# Fitting an antibody to the helices and tail of SarX

How does an antibody hold a surface where oily side chains sit among charges and amides? Covering the hydrophobic groups is favorable, but polar groups buried alongside them need partners to replace water. This site on SarX, an HTH-type transcriptional regulator from Staphylococcus aureus, poses that problem across helical surfaces and a short C-terminal tail.

All structures and binding outcomes here are computed predictions, not measurements.

Target: MNTEKLETLLGFYKQYKALSEYIDKKYKLSLNDLAVLDLTMKHCKDEKVLMQSFLKTAMDELDLSRTKLLVSIRRLIEKERLSKVRSSKDERKIYIYLNNDDISKFNALFEDVEQFLNI

Starting antibody Fv: VH: QVQLVQSGAEVKKPGASVKVSCKASGYTFNIIRINWMRQAPGQGLEWMGWISLLFGRATYADKFQGRVTFTLDTSISTAYMELSRLRSDDTAVYYCARNASPGGPPASGIAIWGQGTLVTVSS VL: DVVMTQSPLSLPVTLGQPASISCRSSQSLLNPLGNNLLHWYLQKPGQSPQLLIYLASNRFSGVPDRFSGSGSGTDFTLKISRVEAEDVGVYYCMQTVKAPYTFGQGTKLEIK

Co-folded model of the target and the binder:
């Protein structure tokens, strides 16, 4: 048995728990929210994306329920870290996107995460 | 036991470059960032930056940006610091160091230090 | 950058007597988890720095209990209850609240 590999795994577990508490206290966000936000940077940075299309992608990539994803998306919009707009032609269609301020906040948040982690 | 062993002292002329090695043993060299510090003779300690394998990048203090490069060779568990365009005020002991363990509190103190490498820059 | 200011810079002490070193930061070192990201080091003559106290008040492994740290926010103190000959060297405080990590100027402790 390689105790070095187990010690390494336990180190990651402890960093994960500490990061979760840090992000909650400092930003009032969950790690699920960080995962969703990272995915918005990948898919919504350069163009508006239909909410329903993003949800399908996020369910597949993050293995999270639609309900959990909607909670995260609404929290990110409420905290001004993600933007939405309704279609002027069909108000049932909602698009999500990242404006320049959203991108700036994203970069600051993930730099803080990197600095916080001891790895 | 966890150790960081650095390369030997070097004497360089102004304008040259120096590359200091830092060989790790006693732990898995893939999850704990390596910090670099220096100390000019009779002076205090100065943080130069770190390199992280997990994030795949180095962070440099602004003072050294553009002159210093941190690299890794994971096949031999070794970190490197290269400082270019050396000046006489770069004469210092250079240290590599890391936190005590990955399981310790994030952003805790740097506990494990190499023995230091004296770099003398003189004309 | 977070500026770390130590006092005194020179500390002659009679063997067996207490010593106290102050460190003040230009901004709070308290993080959201309630930790003060302030650490104390001793550099004995000719040696690498060694960690004495981490997170303001925790003694590192193998450090004698005559060393203690206290303080919060911007004002911190390292105390040595009874100075021994092996305590001679330069003491540094260091912050890790944000990069660039910064050190105090150092306090040289000498036996008078």
């Amino acid at each position: 048995m390689n105790t070095e590999k187990l010690e390494t795994l336990l180190g990651f577990y402890k960093q994960y728990k500490a990061l979760s508490e840090y992000i909650d206290k400092k930003y009032k966000l969950s790690l699920n929210d960080l995962a969703v936000l990272d995915l918005t940077m990948k898919h919504c940075k350069d163009e508006k994306v239909l909410m329903q299309s993003f949800l399908k992608t996020a369910m597949d990539e993050l293995d999270l329920s639609r309900t959990k994803l909607l909670v995260s998306i609404r929290r990110l919009i409420e905290k001004e870290r993600l933007s939405k707009v309704r279609s002027s032609k069909d108000e049932r269609k909602i698009y999500i996107y990242l404006n320049n301020d959203d991108i700036s906040k994203f970069n600051a948040l993930f730099e803080d995460v990197e600095q916080f982690l001891n790895i | 036991q966890v150790q960081l062993v650095q390369s030997g002292a070097e004497v360089k002329k102004p304008g040259a470059s120096v590359k200091v090695s830092c060989k790790a043993s006693g732990y898995t060299f893939n999850i704990i960032r390596i910090n670099w510090m220096r100390q000019a003779p009779g002076q205090g300690l100065e943080w130069m930056g770190w390199i992280s394998l997990l994030f795949g990048r180095a962070t440099y203090a602004d003072k050294f940006q553009g002159r210093v490069t941190f690299t890794l060779d994971t096949s031999i568990s070794t970190a490197y610091m290269e400082l270019s365009r050396l000046r006489s005020d770069d004469t210092a002991v250079y240290y590599c160091a890391r936190n005590a363990s990955p399981g310790g509190p994030p952003a805790s103190g740097i506990a494990i230090w190499g023995q230091g490498t004296l770099v003398t820059v003189s004309s | 950058d977070v500026v770390m200011t130590q006092s005194p810079l020179s500390l002659p002490v009679t063997l067996g007597q207490p010593a106290s070193i102050s460190c003040r930061s230009s901004q709070s070192l308290l993080n959201p988890l309630g930790n003060n990201l302030l650490h104390w080091y001793l550099q004995k003559p000719g040696q690498s720095p060694q960690l004495l106290i981490y997170l303001a008040s925790n003694r590192f492994s193998g450090v004698p209990d005559r060393f203690s740290g206290s303080g919060s926010g911007t004002d911190f103190t390292l105390k040595i209850s009874r100075v021994e000959a092996e305590d001679v060297g330069v003491y540094y405080c260091m912050q890790t609240v944000k990069a660039p990590y910064t050190f105090g100027q150092g306090t040289k402790l000498e036996i008078k």

H: and L: mark the binder's heavy and light chains, each numbered sequentially, and target residues have no prefix. Each mutant is built on and compared with the template, the best design so far.

## 1. H:I31->V, L:L33->W

How does this mutant compare with the template?

Result: It probably underperforms by a wide margin.

In the template, H:I31 in CDR-H1 rests against T8 and F12, while L:L33 in CDR-L1 covers E21, Y22 and F116. Valine may fall short or tryptophan may crowd its patch, but the mutant cannot be placed reliably.

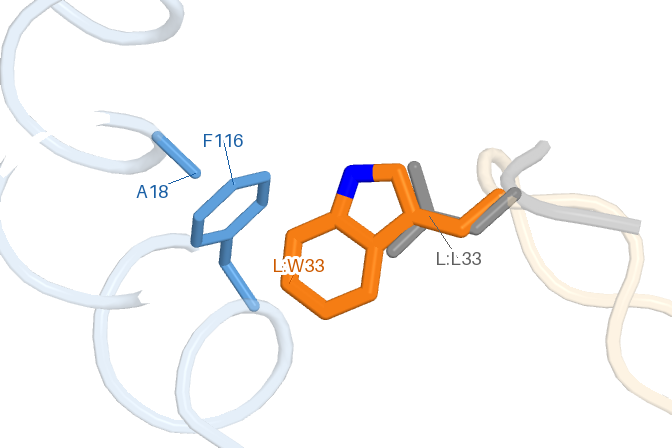
L:L33->W near A18 and F116, with the old binder overlaid on the new pose (old side chain gray, new orange, target residues blue). Each close-up shows one of several predicted models, with close polar atoms joined by dashes; the description keeps to bonds found in a majority of the models.

## 2. H:I32->L, H:R33->Q, L:K98->E, L:A99->I

Does this mutant bind more tightly than the template?

Result: No, it is predicted to bind less tightly.

H:R33 in CDR-H1 hydrogen-bonds to the backbone of E114 and L117. H:I32 only grazes the tail, and the two CDR-L3 residues graze Q115. Without a dependable mutant pose, no single swap can be blamed.

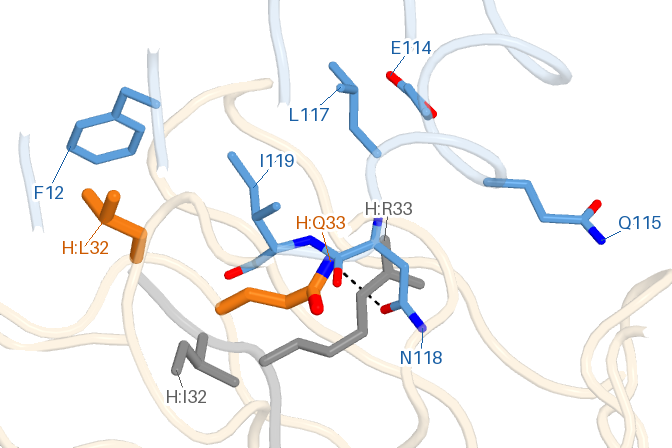
H:R33->Q and H:I32->L with E114, L117, N118 and I119.

## 3. H:P106->K, L:L33->F

What do these swaps do to recognition of the target?

Result: Predicted recognition suffers greatly.

H:P106 in CDR-H3 lies against A18 and F116, sharing the latter with L:L33. The new pose is uncertain, but a flexible, charged lysine plausibly suits this nonpolar patch less than a compact ring does.

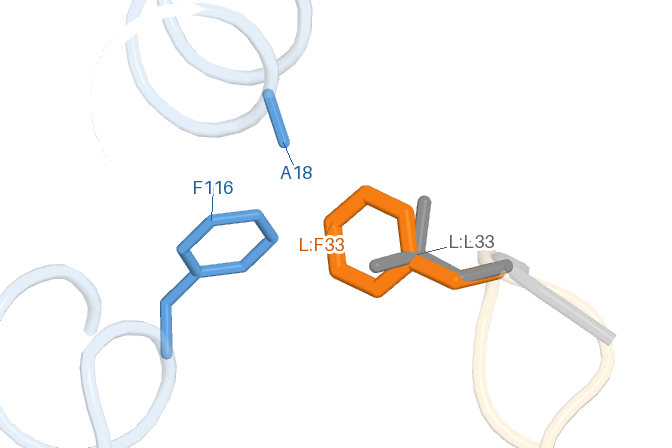
L:L33->F near A18 and F116, old binder overlaid on the new pose.

## 4. H:T28->N, H:P106->F

True or false: this mutant no longer binds as well as the template.

Result: True, it is predicted to bind far less well.

The swaps alter H:T28, which hydrogen-bonds to E4, and the proline beside F116. No trustworthy pose emerges. Phenylalanine keeps H:106 nonpolar, so size or loop shape may matter there.

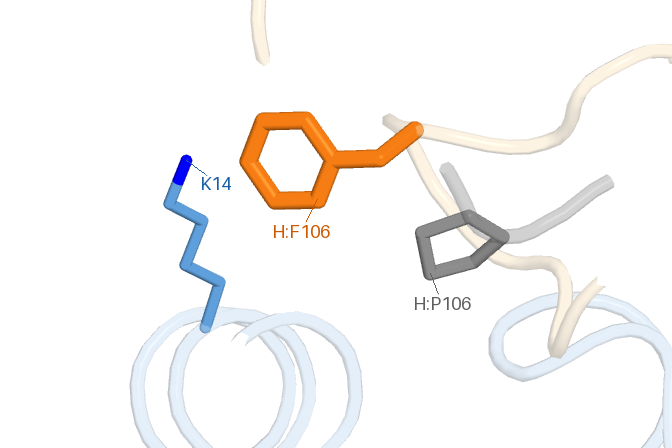
H:P106->F near K14, old binder overlaid on the new pose.

## 5. H:I31->W, H:R33->F, H:P102->T, H:P106->W

Are these swaps worth making?

Result: Probably not; binding is predicted to fall steeply.

All four original residues contact the target, including H:P102, which sits over G11 and bonds to Q15 through its backbone. Three added aromatics could overfill the interface, though the structure is too uncertain to tell.

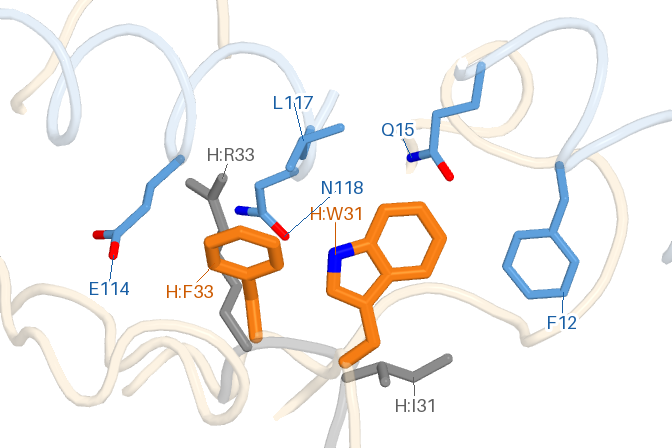
H:R33->F and H:I31->W near F12, E114 and L117, old binder overlaid on the new pose.

## 6. H:P102->L, H:A107->N

Is this mutant worse at binding than the template?

Result: No, it is predicted to be better, and it becomes the template.

H:L102 keeps proline's contacts with G11 and Q15, reaches T8 and F12, and adds a backbone hydrogen bond to N118. Because G11 has no side chain, it may leave room for leucine. H:N107 bonds to the Q115 backbone, where alanine only skimmed F116 and N118. Either CDR-H3 swap could supply the gain.

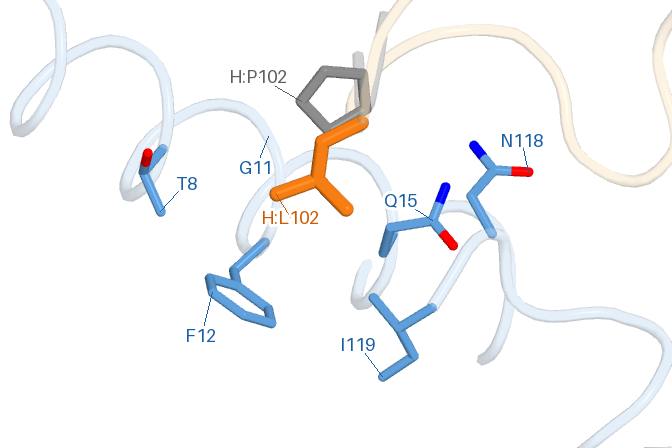
H:P102->L with T8, G11, F12, Q15 and N118.

## 7. H:I31->L, H:R33->P

How does this pair perform against the template?

Result: It probably underperforms.

H:L31 reaches T8 as well as F12. H:P33 touches the tail but loses arginine's hydrogen bonds to the backbone of E114, L117, N118 and I119. Proline has no donor in either side chain or backbone, which may explain the decline.

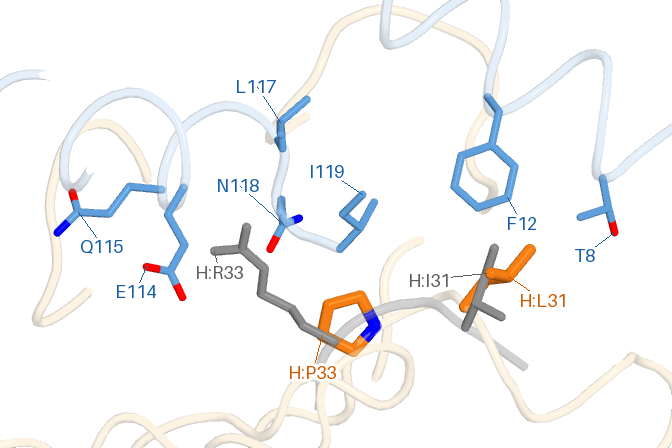
H:R33->P and H:I31->L with T8, F12, N118 and I119.

## 8. H:R33->P, H:G104->A

Do these swaps tighten binding?

Result: No, modelled binding is slightly weaker.

Proline again gives up the arginine's hydrogen bonds while staying against I119. The backbone at H:104 switches partners from N118 to Q15, and H:L54 gains contact with F12. Such rearrangements may cushion the loss.

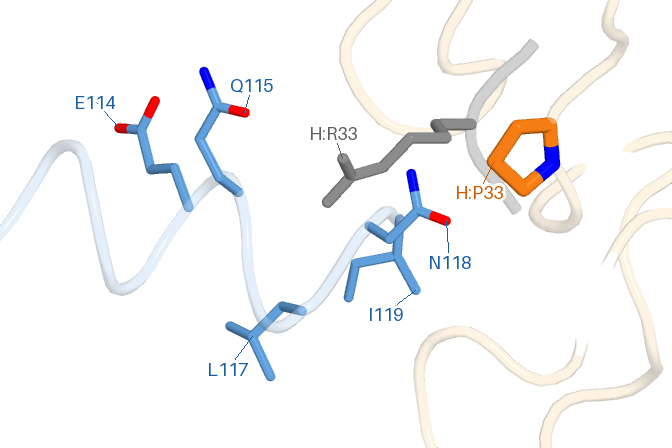
H:R33->P with E114, L117, N118 and I119.

## 9. H:T28->R, L:T96->H

How does recognition respond to these swaps?

Result: Predicted recognition looks essentially the same, and the template stays.

H:R28 turns a marginal contact with E4 into a salt bridge, while L:96 loses its faint touch on Q115 and H:I31 leaves F12. Salt bridges compete with water, so this one may add little.

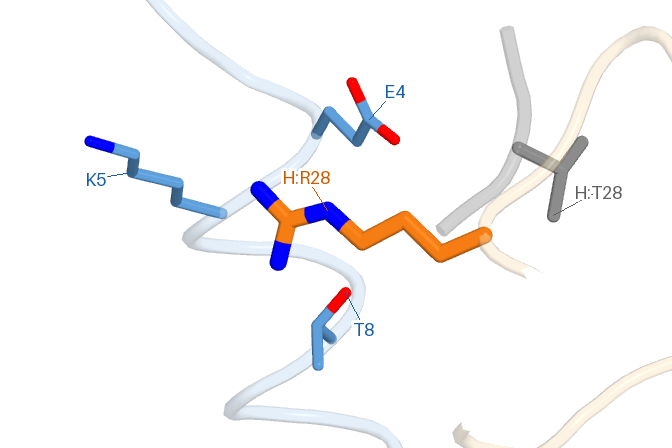
H:T28->R near E4, K5 and T8, old binder overlaid on the new pose.

## 10. H:I32->L, L:L33->D

True or false: with these swaps, binding falls below the template's.

Result: True, weaker binding is expected.

H:L32 settles closer to N118, but L:D33 gives up leucine's close fit with E21, Y22 and F116. A short carboxylate is probably a poor partner for aromatic rings beside a glutamate.

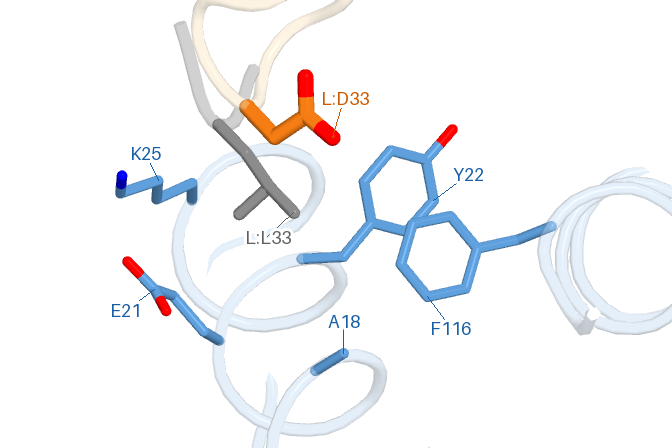
L:L33->D with E21, Y22, K25 and F116.

## 11. H:L102->A, H:G103->W, H:P106->I, L:L33->N

Is this combination worthwhile?

Result: Probably not; a large drop in binding is predicted.

The swaps remove leucines from the F12 and Y22 patches, replace the proline by F116, and add bulk near G11 and K14. Lost hydrophobic fit is a reasonable guess, although the mutant's placement is unresolved.

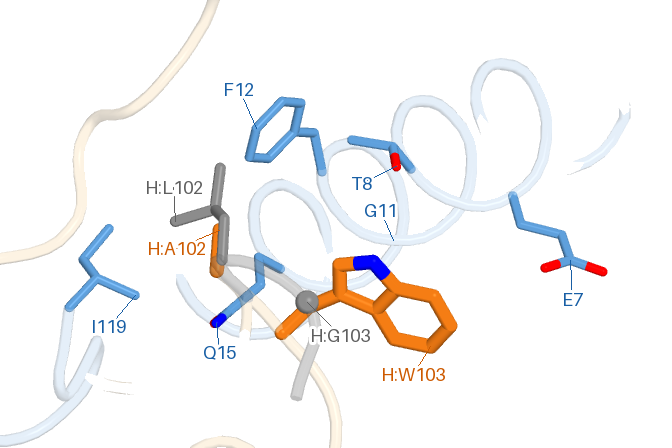
H:L102->A and H:G103->W near T8, G11 and F12, old binder overlaid on the new pose.

## 12. H:W50->E, H:N107->Y

Is this mutant a poorer binder than the template?

Result: Yes, it is predicted to be far poorer.

Both original residues engage Q115, H:W50 by resting on it and H:N107 by bonding to its backbone. Glutamate may be repelled by nearby E114 and tyrosine may not fit, but no reliable pose confirms either idea.

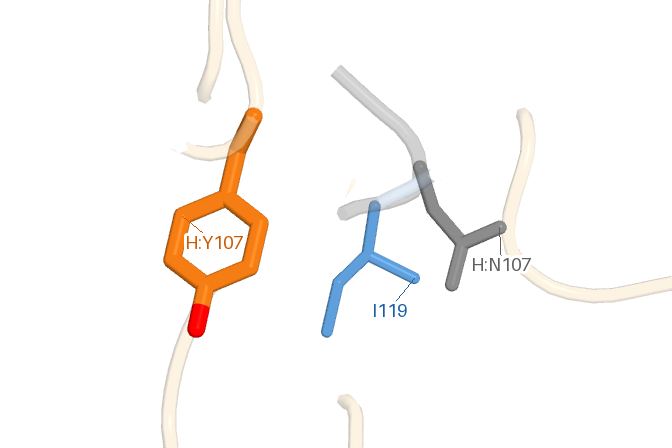
H:N107->Y near I119, old binder overlaid on the new pose.

## 13. H:F29->K, H:L102->Y, H:P105->Q, L:P32->F

How does this mutant measure up to the template?

Result: It probably falls far short.

In the template, H:F29 and H:L102 meet T8, H:P105 brushes N118, and L:P32 lies against Y22 and K26. Replacing two prolines could reshape their loops, but the uncertain pose leaves the cause open.

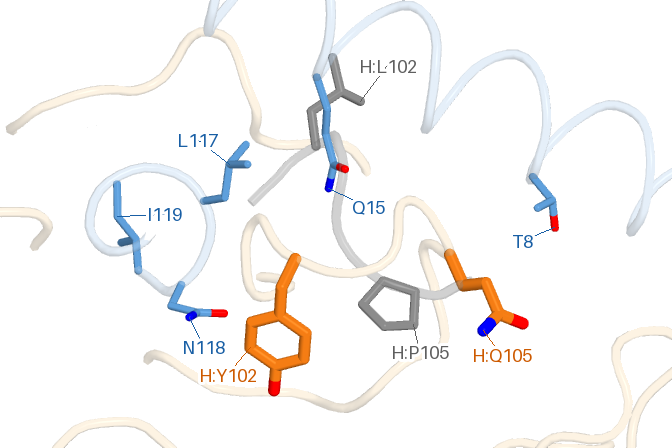
H:L102->Y and H:P105->Q near T8, Q15 and N118, old binder overlaid on the new pose.

## 14. H:R33->P, H:L102->G, H:N107->A, L:P32->F

Does this mutant hold the target more tightly?

Result: No, it is expected to hold less tightly.

The binder adopts a different pose. H:G102 loses leucine's reach to T8 and F12, and H:P33 touches the tail without hydrogen-bonding to it. H:A107 makes a backbone bond with I119 in place of the bond to Q115, and L:F32 trades Y22 for K25. The new contacts apparently fail to compensate.

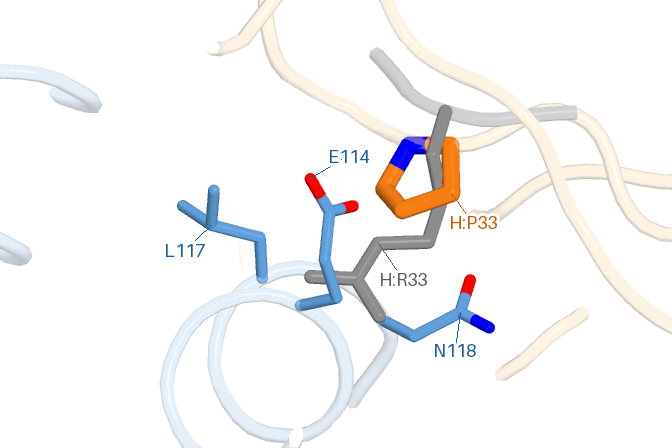
H:R33->P near E114, L117 and N118, old binder overlaid on the new pose.

## 15. H:Y27->N, H:R33->L, H:P106->M, L:V97->N

What happens to recognition with these swaps?

Result: Computed recognition suffers severely.

The pose shifts. H:L33 meets N118 without arginine's hydrogen bonds, and H:M106 contacts Q15 instead of A18 and F116. L:97 loses its backbone bond to Q115, and H:27 its slight contact with E4. The damage is probably shared.

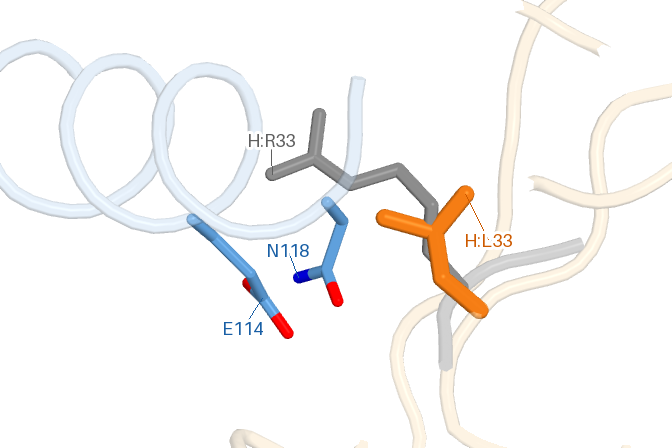
H:R33->L near E114 and N118, old binder overlaid on the new pose.

## 16. H:I32->N, H:N99->Q

True or false: this pair weakens binding.

Result: True, predicted binding is much weaker.

In the template, H:N99 in CDR-H3 hydrogen-bonds to N118, which H:I32 hardly reaches. The mutant has no clear pose. A longer amide may miss its partner, or a polar H:32 may unsettle CDR-H1.

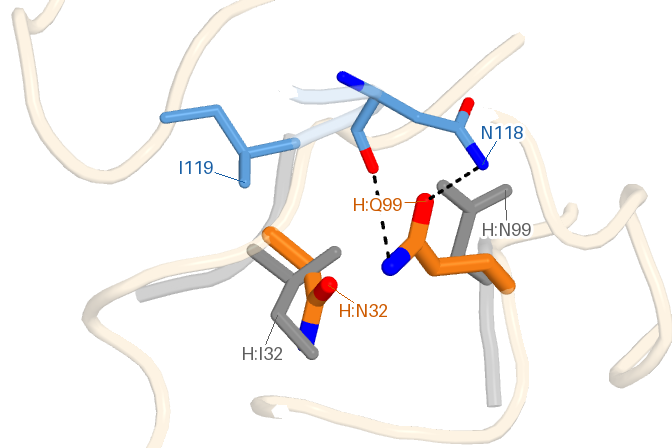
H:N99->Q and H:I32->N near N118 and I119, old binder overlaid on the new pose.

## 17. H:R33->Q, H:L54->F, H:N99->R, L:A99->I

Are these swaps worth adopting?

Result: Probably, yes. A slight gain in binding is predicted, and all four enter the template.

H:Q33 rests on N118 and gives up arginine's hydrogen bonds. H:R99 trades asparagine's bond to N118 for bonds to Q15 and the L117 backbone, so it may take over part of the old arginine's job. That could explain why H:R33->Q is tolerated here, though mutant 2 fares worse.

H:F54 keeps the I119 contact, and L:I99 remains marginal at Q115. H:F55 gains F110 and V113, while CDR-H3 loses some hydrogen bonds, perhaps limiting the gain.

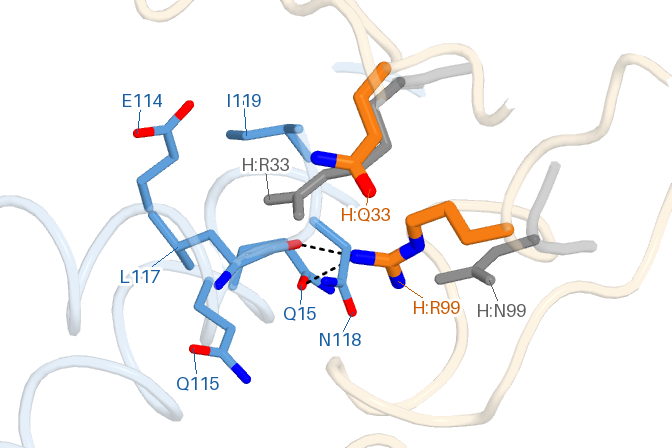
H:R33->Q and H:N99->R with Q15, E114, L117 and N118.

## 18. H:I32->L, H:G104->S

Does this mutant bind worse than the template?

Result: No, it is predicted to bind better, and both swaps are kept.

Their own contacts do not explain this: H:32 still grazes I119, and H:104 still bonds to Q15 through its backbone. The effect may be indirect, since H:F54 gains F12, H:L102 gains T8 and H:R99 bonds to the N118 backbone, although some other contacts lapse.

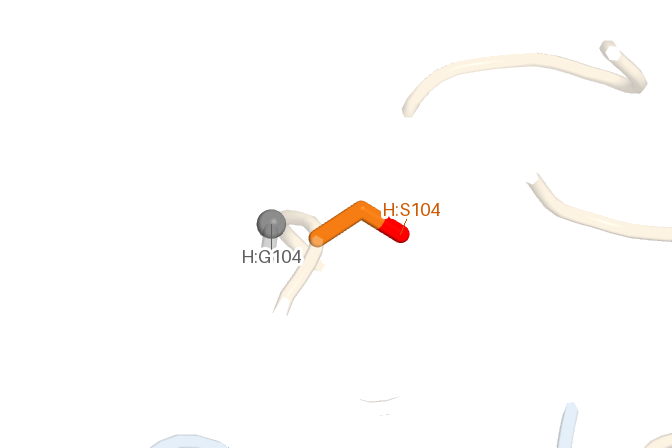
Close-up of H:G104->S.

## 19. H:R99->N, H:G103->A

How do these swaps fare against the template?

Result: The mutant probably underperforms, so the template stays.

H:N99 bonds only to N118, whereas arginine links Q15 to the backbone of L117 and N118. H:103 stays peripheral, and H:F55 and H:L102 lose F110 and T8, respectively. Losing arginine's reach is a likely cause, though the alanine may also constrain the loop.

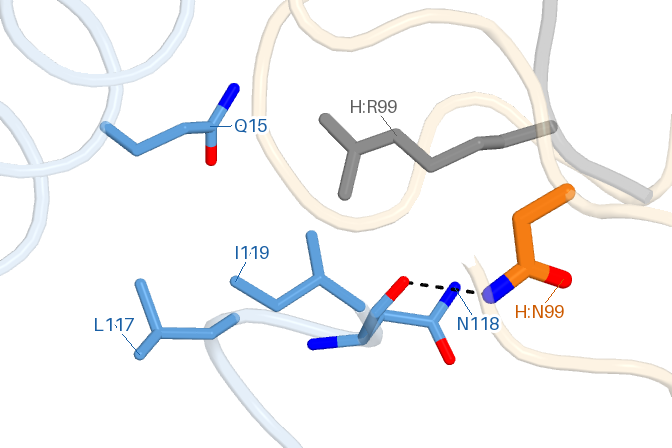
H:R99->N with Q15, L117, N118 and I119.

## The final design

Mutant 18 is the best overall: VH: QVQLVQSGAEVKKPGASVKVSCKASGYTFNILQINWMRQAPGQGLEWMGWISLFFGRATYADKFQGRVTFTLDTSISTAYMELSRLRSDDTAVYYCARRASLGSPPNSGIAIWGQGTLVTVSS VL: DVVMTQSPLSLPVTLGQPASISCRSSQSLLNPLGNNLLHWYLQKPGQSPQLLIYLASNRFSGVPDRFSGSGSGTDFTLKISRVEAEDVGVYYCMQTVKIPYTFGQGTKLEIK

It carries H:I32->L, H:R33->Q, H:L54->F, H:N99->R, H:P102->L, H:G104->S, H:A107->N and L:A99->I. It is predicted to bind far better than the starting design, with moderate confidence in the interface.

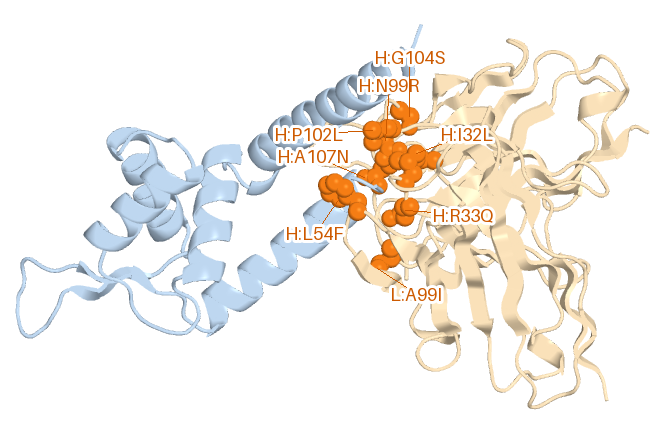
The final complex, with the target pale blue, the binder pale orange and side chains that differ from the start as orange spheres.

## What this target wants

The predictions favor well-sized nonpolar side chains against the helices: leucine at H:102 over T8, G11 and F12, proline at H:106 against A18 and F116, and L:P32 and L:L33 around Y22. In CDR-H2, the aromatic H:W50 meets Q115, while H:F54 and H:F55 flank I119.

Toward the tail they favor hydrogen-bond donors. Arginine at H:99 spans Q15 and the tail backbone, and asparagine at H:107 engages Q115 and N118. H:S52 bonds to the I119 backbone and H:R57 pairs with E114, though neither is varied.

Every mutant combines swaps, so advice on single positions is inferred. With that caution, the predictions argue against replacing H:P106 with larger residues, putting polar or aromatic residues at L:33, shrinking H:L102, or placing proline at H:33.